# Nanobody variants against the DNA ligase D phosphoesterase domain

The target is a bacterial DNA ligase D 3'-phosphoesterase domain-containing protein.

Target sequence: MNGGPRFVIQRHAASTVTFDVRLEIGGVLVSWAVPKGPSTDPQQRRLAERTADHPLEYADYEGRVADGDHGAGTVIVWDTGTYENLTEEPVAEALADGHVKVWLHGEKLEGGYLLQRTRLGRDEPAWLMVKLDDEGADRRRDPAVTEPGSVLSDRRNEDL

Starting nanobody, numbered sequentially: DVQLVESGGGLVQPGGSLRLSCAASGFTSSTRIMGWFRQAPGKEREFIGAIHLESGIKYYAVSEKGRFTISRDNSKNTLYLQMNSLRPEDTAVYYCAAKARVRTGGNPELANYWGQGTLVTVSS

Computed backbone of the complex, before any changes:
């Protein structure tokens, strides 16, 4: 099965909701927490925080979680698919440079996205997640709000 | 239209194994996900697992604890569910499902297609 490297976006509901955006890079899921979720509007800038890498097996997880950093809660697979690197350099080098540009082939999201490290954070660099202005852009959609269920099971976090 | 027909249900003893089949027709490139669900009497429909057709990635509900395996025969357009170490609580109607992308106005979305189901009874 050679569909390219995978991505997954997991909706994690604990005391608050965040979207964990994960890209397969170098045999692990490189991860960002995006509290407002990804946008389809190129004019939006979504705050992203780089979080710990995860093993690839975590990409299919739906269920309850107990963890010390996020608090107990639930997780669903909100979107999933493969991605293509849009930078000239390999994606691992782009990640190290703080400038990851990918084309997502998901079931809720399609099109180009930029994850860009910034100087906004005090203790650790903050990142931004930005929809690129391509055929997948749609300023009228806000799927993080309007499409909260799992792409796989149709479950919502509150169903777990 | 995608059409799904499940088969392979029946009576099996606790600890036994059973393989369900889902014959699919009407597949197009718009068909994105296939999966298995079940519904026991008086319970809500329960997700078992799915395969994302483009990538081949498989997803399983945690409650199955590795007892169930999804596989696909691309040459026959058939989805399988291998169930091992069956327990009486696995008694349910098992449904094959597919999700296909449909265009409604300017937004793509997934539509669900369901088979009629096949009954699995786990009992002495």
């Amino acid at each position: 099965m050679n569909g390219g490297p995978r991505f997954v976006i997991q909706r994690h509901a604990a005391s608050t909701v965040t979207f964990d955006v994960r890209l397969e890079i170098g045999g692990v899921l490189v991860s960002w927490a995006v509290p407002k979720g990804p946008s389809t509007d190129p004019q939006q800038r979504r705050l992203a925080e780089r979080t710990a890498d995860h093993p690839l097996e975590y990409a299919d997880y739906e269920g309850r979680v107990a963890d010390g950093d996020h608090g107990a809660g639930t997780v669903i697979v909100w979107d999933t698919g493969t991605y293509e690197n849009l930078t000239e350099e390999p994606v691992a080098e782009a990640l190290a440079d703080g400038h990851v540009k990918v084309w997502l082939h998901g079931e809720k999201l399609e099109g180009g996205y930029l994850l860009q490290r910034t100087r906004l954070g005090r203790d650790e660099p903050a990142w931004l997640m930005v929809k690129l202005d391509d055929e997948g852009a749609d300023r009228r959609r806000d799927p993080a709000v309007t499409e909260p269920g799992s792409v796989l099971s149709d479950r919502r976090n509150e169903d777990l | 239209d995608v059409q799904l027909v499940e088969s392979g249900g029946g009576l099996v003893q606790p600890g036994g194994s059973l393989r369900l089949s889902c014959a699919a027709s009407g597949f197009t490139s718009s068909t994105r996900i296939m999966g298995w669900f079940r519904q026991a009497p008086g319970k809500e429909r329960e997700f078992i697992g799915a395969i994302h057709l483009e990538s081949g990635i498989k997803y399983y509900a945690v409650s199955e604890k590795g007892r169930f395996t999804i596989s696909r025969d691309n040459s026959k357009n058939t989805l399988y569910l291998q169930m091992n170490s069956l327990r009486p609580e696995d008694t349910a109607v098992y449904y094959c499902a597919a999700k296909a992308r449909v265009r409604t106005g300017g937004n793509p979305e997934l539509a669900n297609y369901w088979g009629q189901g096949t009954l699995v009874t786990v009992s002495s």

All structures and binding outcomes here are computed predictions, not measurements.

## Step 1: I33→Y

Q: Does the I33→Y variant outperform the starting design at binding?

A: No, they are predicted to perform alike, so the start remains the incumbent, the best design so far. In CDR1, I33 rests against target V151. Tyrosine instead touches and hydrogen-bonds to target E107, while binder H52 loses its packing there. The gains and losses may cancel.

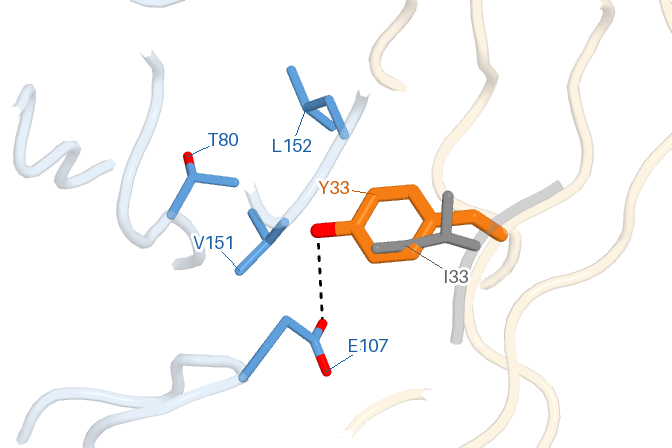
I33→Y, with the old side chain gray, the new one orange, and target T80, E107, V151 and L152 blue. The close-ups each come from a single predicted structure, whose polar contacts are dashed; a bond that most other predictions lack is treated as absent in the text.

## Step 2: I33→V + G56→P + L110→I

Q: Does I33→V + G56→P + L110→I give the target a stronger partner?

A: No, a far weaker one is predicted. I33 contacts target V151, L110 in CDR3 contacts target E107, and G56 in CDR2 has no lasting contact. The variant cannot be placed reliably on the target. Proline may strain CDR2, but the three effects cannot be separated.

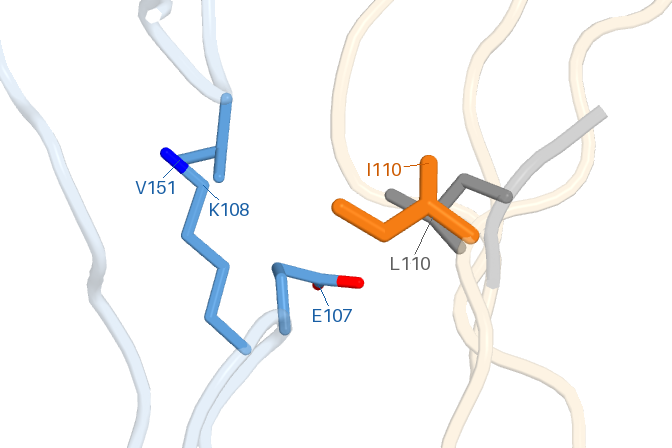
L110→I beside target E107, K108 and V151.

## Step 3: H52→W

Q: How does H52→W affect the favourability of binding?

A: Computed favourability goes down sharply. H52 in CDR2 lies against target E107 and hydrogen-bonds to it. With tryptophan, no dependable binding arrangement emerges, suggesting that this site needs histidine's particular shape and hydrogen-bond geometry.

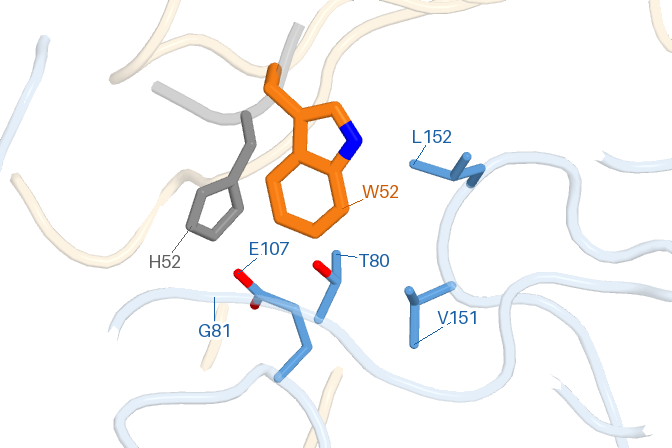
H52→W near target T80, G81 and E107.

## Step 4: N112→D

Q: What happens to binding with N112→D?

A: Predicted binding decreases. N112 in CDR3 hydrogen-bonds to target D154. The variant's contacts are uncertain, but aspartate lacks the amide's hydrogen-bond donor and would probably repel the target's carboxylate.

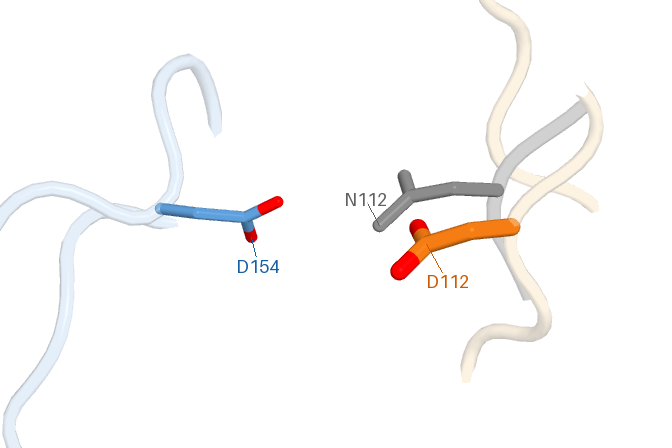
N112→D with target D154.

## Step 5: T31→I + I57→L + G106→I

Q: Does T31→I + I57→L + G106→I outperform the incumbent?

A: Yes, it is predicted to bind better, and all three mutations are carried forward. Position 31 in CDR1 makes no steady contact before or after. In CDR2, L57 keeps the contact with target R6 and adds target A59. In CDR3, I106 reaches target E135 and G136, where glycine had no stable partner.

Elsewhere, binder H52 gains packing against target T80 as binder Y59 loses it. Binder P108 meets target E107, although binder E54 also brings a like charge near that glutamate. The added packing may outweigh the costs, but no single mutation can take the credit.

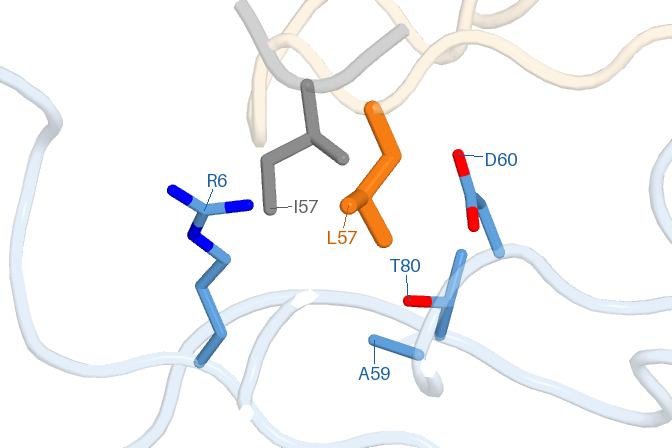
I57→L among target R6, A59, D60 and T80.

## Step 6: R32→Y + I33→V + L110→M

Q: Does R32→Y + I33→V + L110→M make a stronger partner than the incumbent?

A: No, the modelled partner is much weaker. R32 in CDR1 forms a salt bridge with target E107, I33 sits against target V151 and L152, and L110 grazes target E107 and V151. The new contacts are unresolved. Losing arginine's charge is a plausible cause, though it is not tested alone.

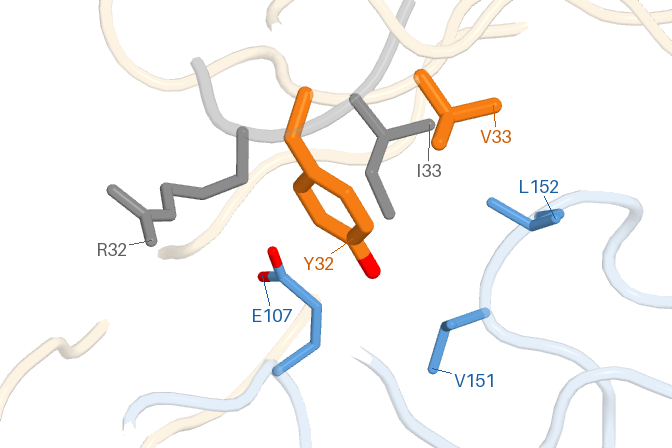
R32→Y + I33→V with target E107, V151 and L152.

## Step 7: Y59→K

Q: How does Y59→K change the favourability of binding?

A: It goes down steeply in the prediction. Y59 in CDR2 lies against target D60 and L152. Lysine keeps the L152 contact but trades D60 for target E62, hydrogen-bonding to its backbone, while binder L57 loses target R6. A flexible chain seems a poor substitute for the broad ring.

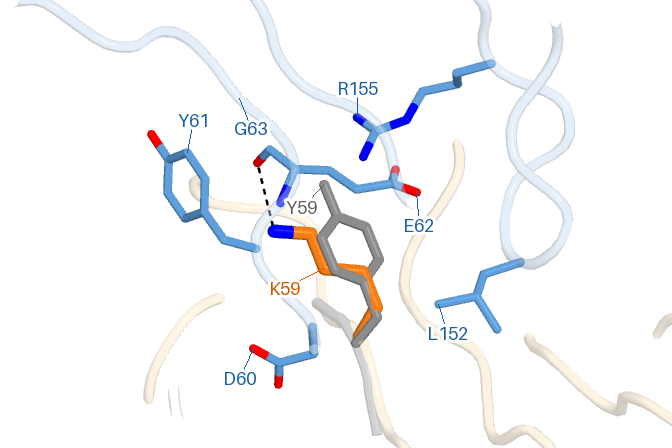
Y59→K near target D60, E62 and L152.

## Step 8: S55→W

Q: If S55→W is introduced, what happens to binding?

A: Binding is expected to decrease greatly. The small S55 in CDR2 touches target R6. Tryptophan may be too bulky for that space, although there is no trustworthy model of the variant complex to confirm it.

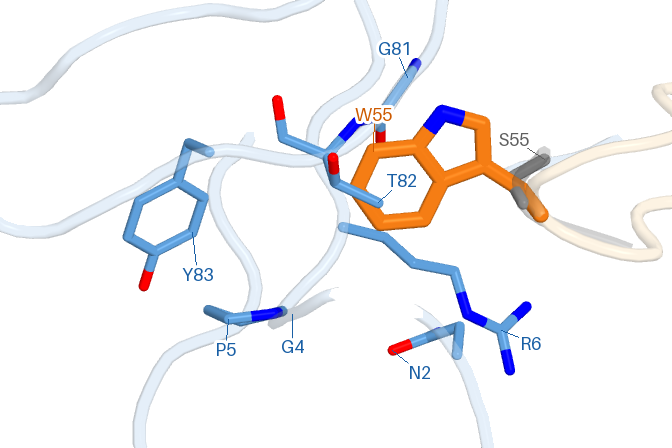
S55→W overlaid on the incumbent's pose, near target R6, G81 and T82.

## Step 9: K58→Y

Q: Does the K58→Y variant outperform the incumbent?

A: Yes, it binds better in the prediction and becomes the incumbent. Both side chains at this CDR2 position only brush target D60, so direct contact does not explain the gain. The effect may be indirect: binder Y59 regains packing against target T80, and binder L110 settles against target E107.

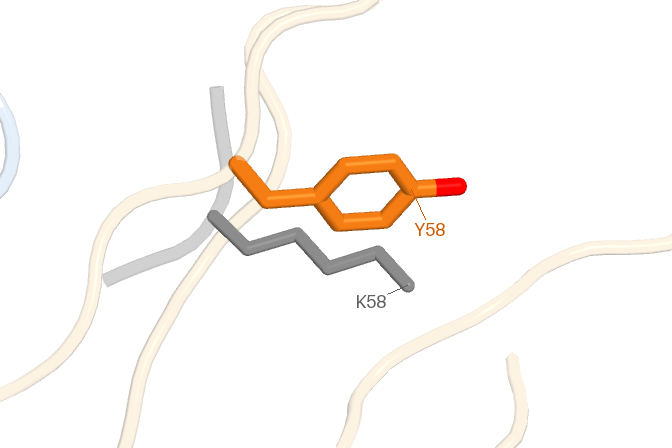
K58→Y, with no target residue close enough to draw.

## Step 10: I33→M + H52→S + I106→Y

Q: Would I33→M + H52→S + I106→Y give the target a stronger partner?

A: No, a far weaker one is expected. In the incumbent, I33 meets target V151 and L152, H52 meets target T80 and E107, and I106 meets target W103, E110, E135 and G136. The variant's placement is uncertain. Serine may be too short to keep histidine's hydrogen bond to E107, but the other mutations could contribute.

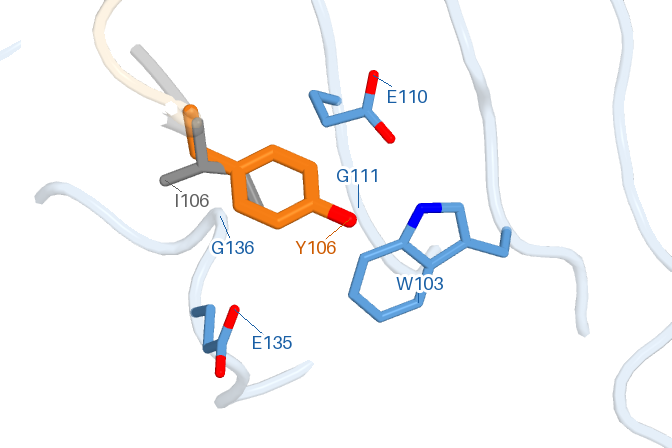
I106→Y overlaid on the incumbent's pose, near target W103, E110 and E135.

## Step 11: I33→L + Y59→E + I106→Y

Q: How is the favourability of binding affected by I33→L + Y59→E + I106→Y?

A: Predicted favourability falls a long way. Besides altering positions 33 and 106 again, this removes the Y59 ring, which contacts target D60, V77, T80 and L152, and its hydrogen bond to T80. Glutamate could repel D60, but with three mutations and no reliable complex, that remains an inference.

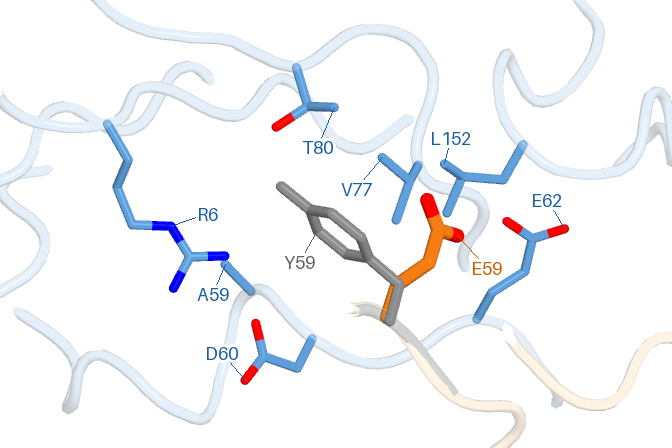
Y59→E overlaid on the incumbent's pose, near target D60, V77, T80 and L152.

## Step 12: N107→S

Q: What does N107→S do to binding?

A: Computed binding decreases sharply. Binder N107 in CDR3 leans on target R141 and hydrogen-bonds to it. The shorter serine may not reach, though its contacts cannot be established.

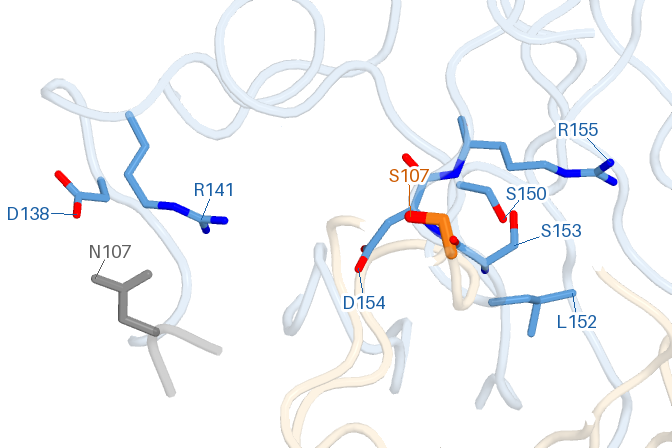
N107→S overlaid on the incumbent's pose, near target D138, R141 and D154.

## Step 13: I33→L + A50→R + N112→S

Q: Does I33→L + A50→R + N112→S outperform the incumbent?

A: No, it is predicted to underperform by a wide margin. I33 touches target V151 and L152, A50 in CDR2 also touches L152, and N112 hydrogen-bonds to target D154. No convincing complex emerges. Arginine might crowd the hydrophobic patch and serine might lose the bond, but neither is tested alone.

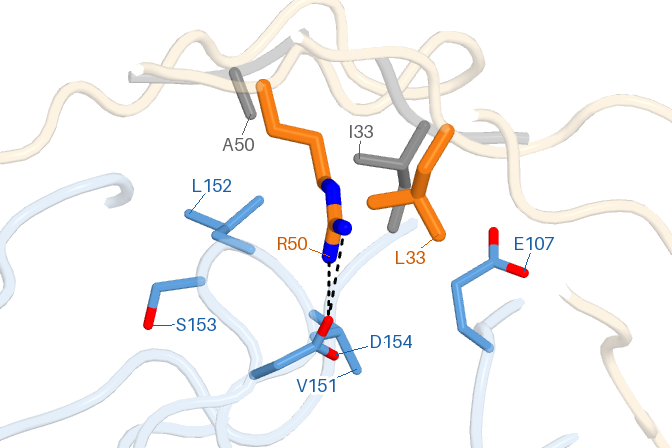
I33→L + A50→R near target V151, L152 and D154.

## Step 14: L57→V

Q: Does L57→V give the target a stronger partner?

A: Yes, a far stronger one is predicted, and it becomes the incumbent. Valine rests against target R6, as leucine does, and binder Y59 gains a hydrogen bond to that arginine. The smaller side chain may leave room for the two to meet.

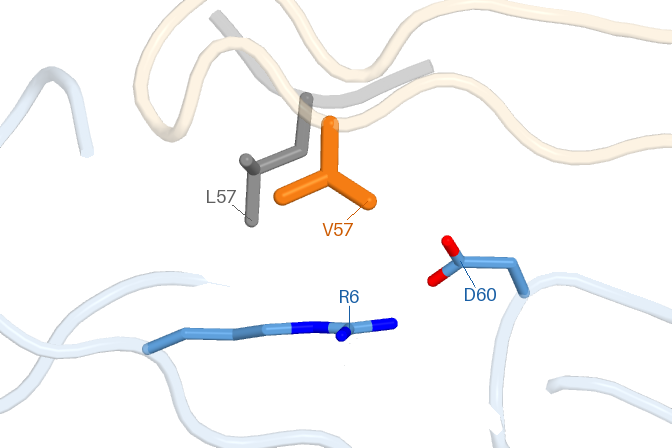
L57→V beside target R6 and D60.

## Step 15: R32→N + I33→T + Y59→P

Q: How does R32→N + I33→T + Y59→P affect the favourability of binding?

A: Modelled favourability drops steeply. The mutations remove R32's charge beside target E107, make position 33 more polar beside target V151 and L152, and delete Y59's ring and hydrogen bonds to target R6 and T80. Any of these could matter, and the variant's contacts are unclear.

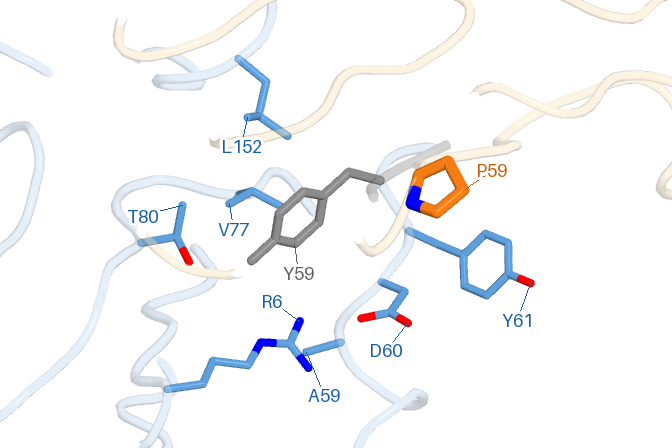
Y59→P overlaid on the incumbent's pose, near target R6, D60, T80 and L152.

## Step 16: H52→N

Q: What happens to binding after H52→N?

A: Predicted binding decreases greatly. H52 contacts target T80 and E107, hydrogen-bonding to the latter. Asparagine can also donate a hydrogen bond, yet yields no reliable complex. As with tryptophan, this suggests that histidine's fit matters as well as its polarity.

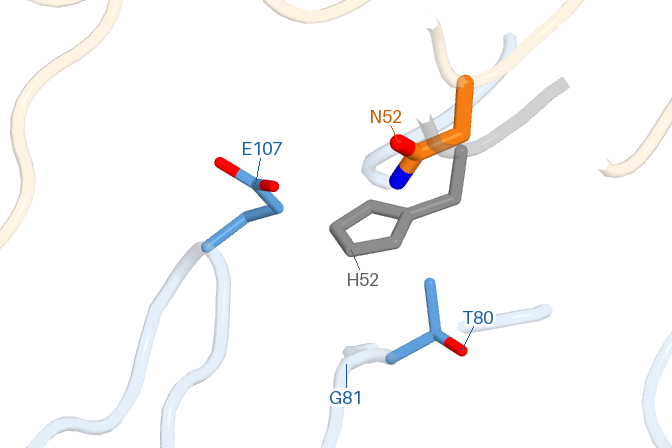
H52→N with target T80, G81 and E107.

## Step 17: I106→Y

Q: Does I106→Y alone outperform the incumbent?

A: No, their predicted binding is alike, so isoleucine stays. Tyrosine keeps the contact with target E135 and exchanges target E110 for W103 and G136. Binder N107 also regains packing and a hydrogen bond with target R141. This tolerance hints that the other mutations drive the losses in steps 10 and 11, although the incumbent has since changed.

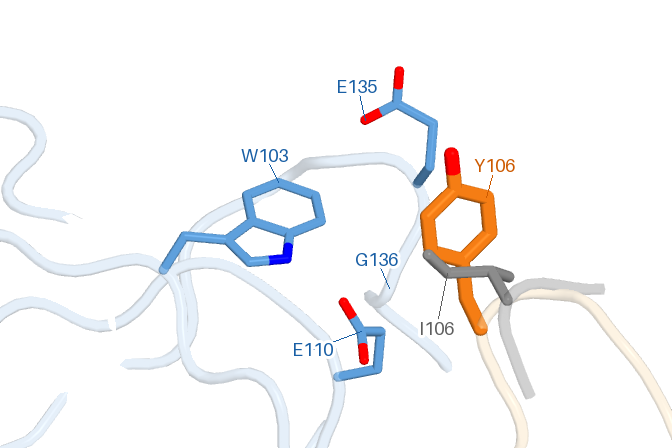
I106→Y among target W103, E110, E135 and G136.

## The best design

The step 14 design ranks highest, with far better predicted binding than the start and a confidently modelled interface. It differs from the start by T31→I + I57→V + K58→Y + G106→I.

Final sequence: DVQLVESGGGLVQPGGSLRLSCAASGFTSSIRIMGWFRQAPGKEREFIGAIHLESGVYYYAVSEKGRFTISRDNSKNTLYLQMNSLRPEDTAVYYCAAKARVRTGINPELANYWGQGTLVTVSS

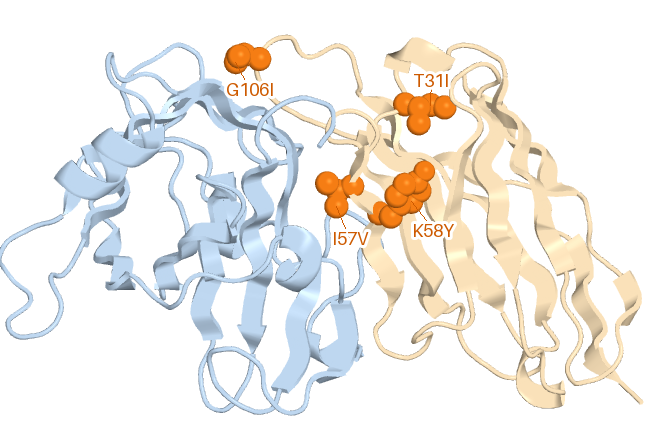
The final complex, with the target pale blue, the binder pale orange and the side chains that differ from the start as orange spheres.

## What this target wants from a binder

The predictions favour positive charges and hydrogen-bond donors facing two target acids. Target E107 takes salt bridges from binder R32 and R101 and a hydrogen bond from H52. Target D154 pairs with binder K99 and N112.

The target's V151–S153 stretch suits nonpolar side chains, supplied by binder I33, A50, F37 and F47. Framework residues Y60 and V62 add backbone hydrogen bonds along target D60–E62.

In CDR2, the favoured set is histidine at 52, a small residue at 55, valine at 57 and tyrosines at 58 and 59. In CDR3, asparagine is preferred at 107, while 106 accepts isoleucine or tyrosine.

The predictions argue against replacing binder H52 or Y59, adding bulk at 55, shortening N107, or placing an acid opposite target D154.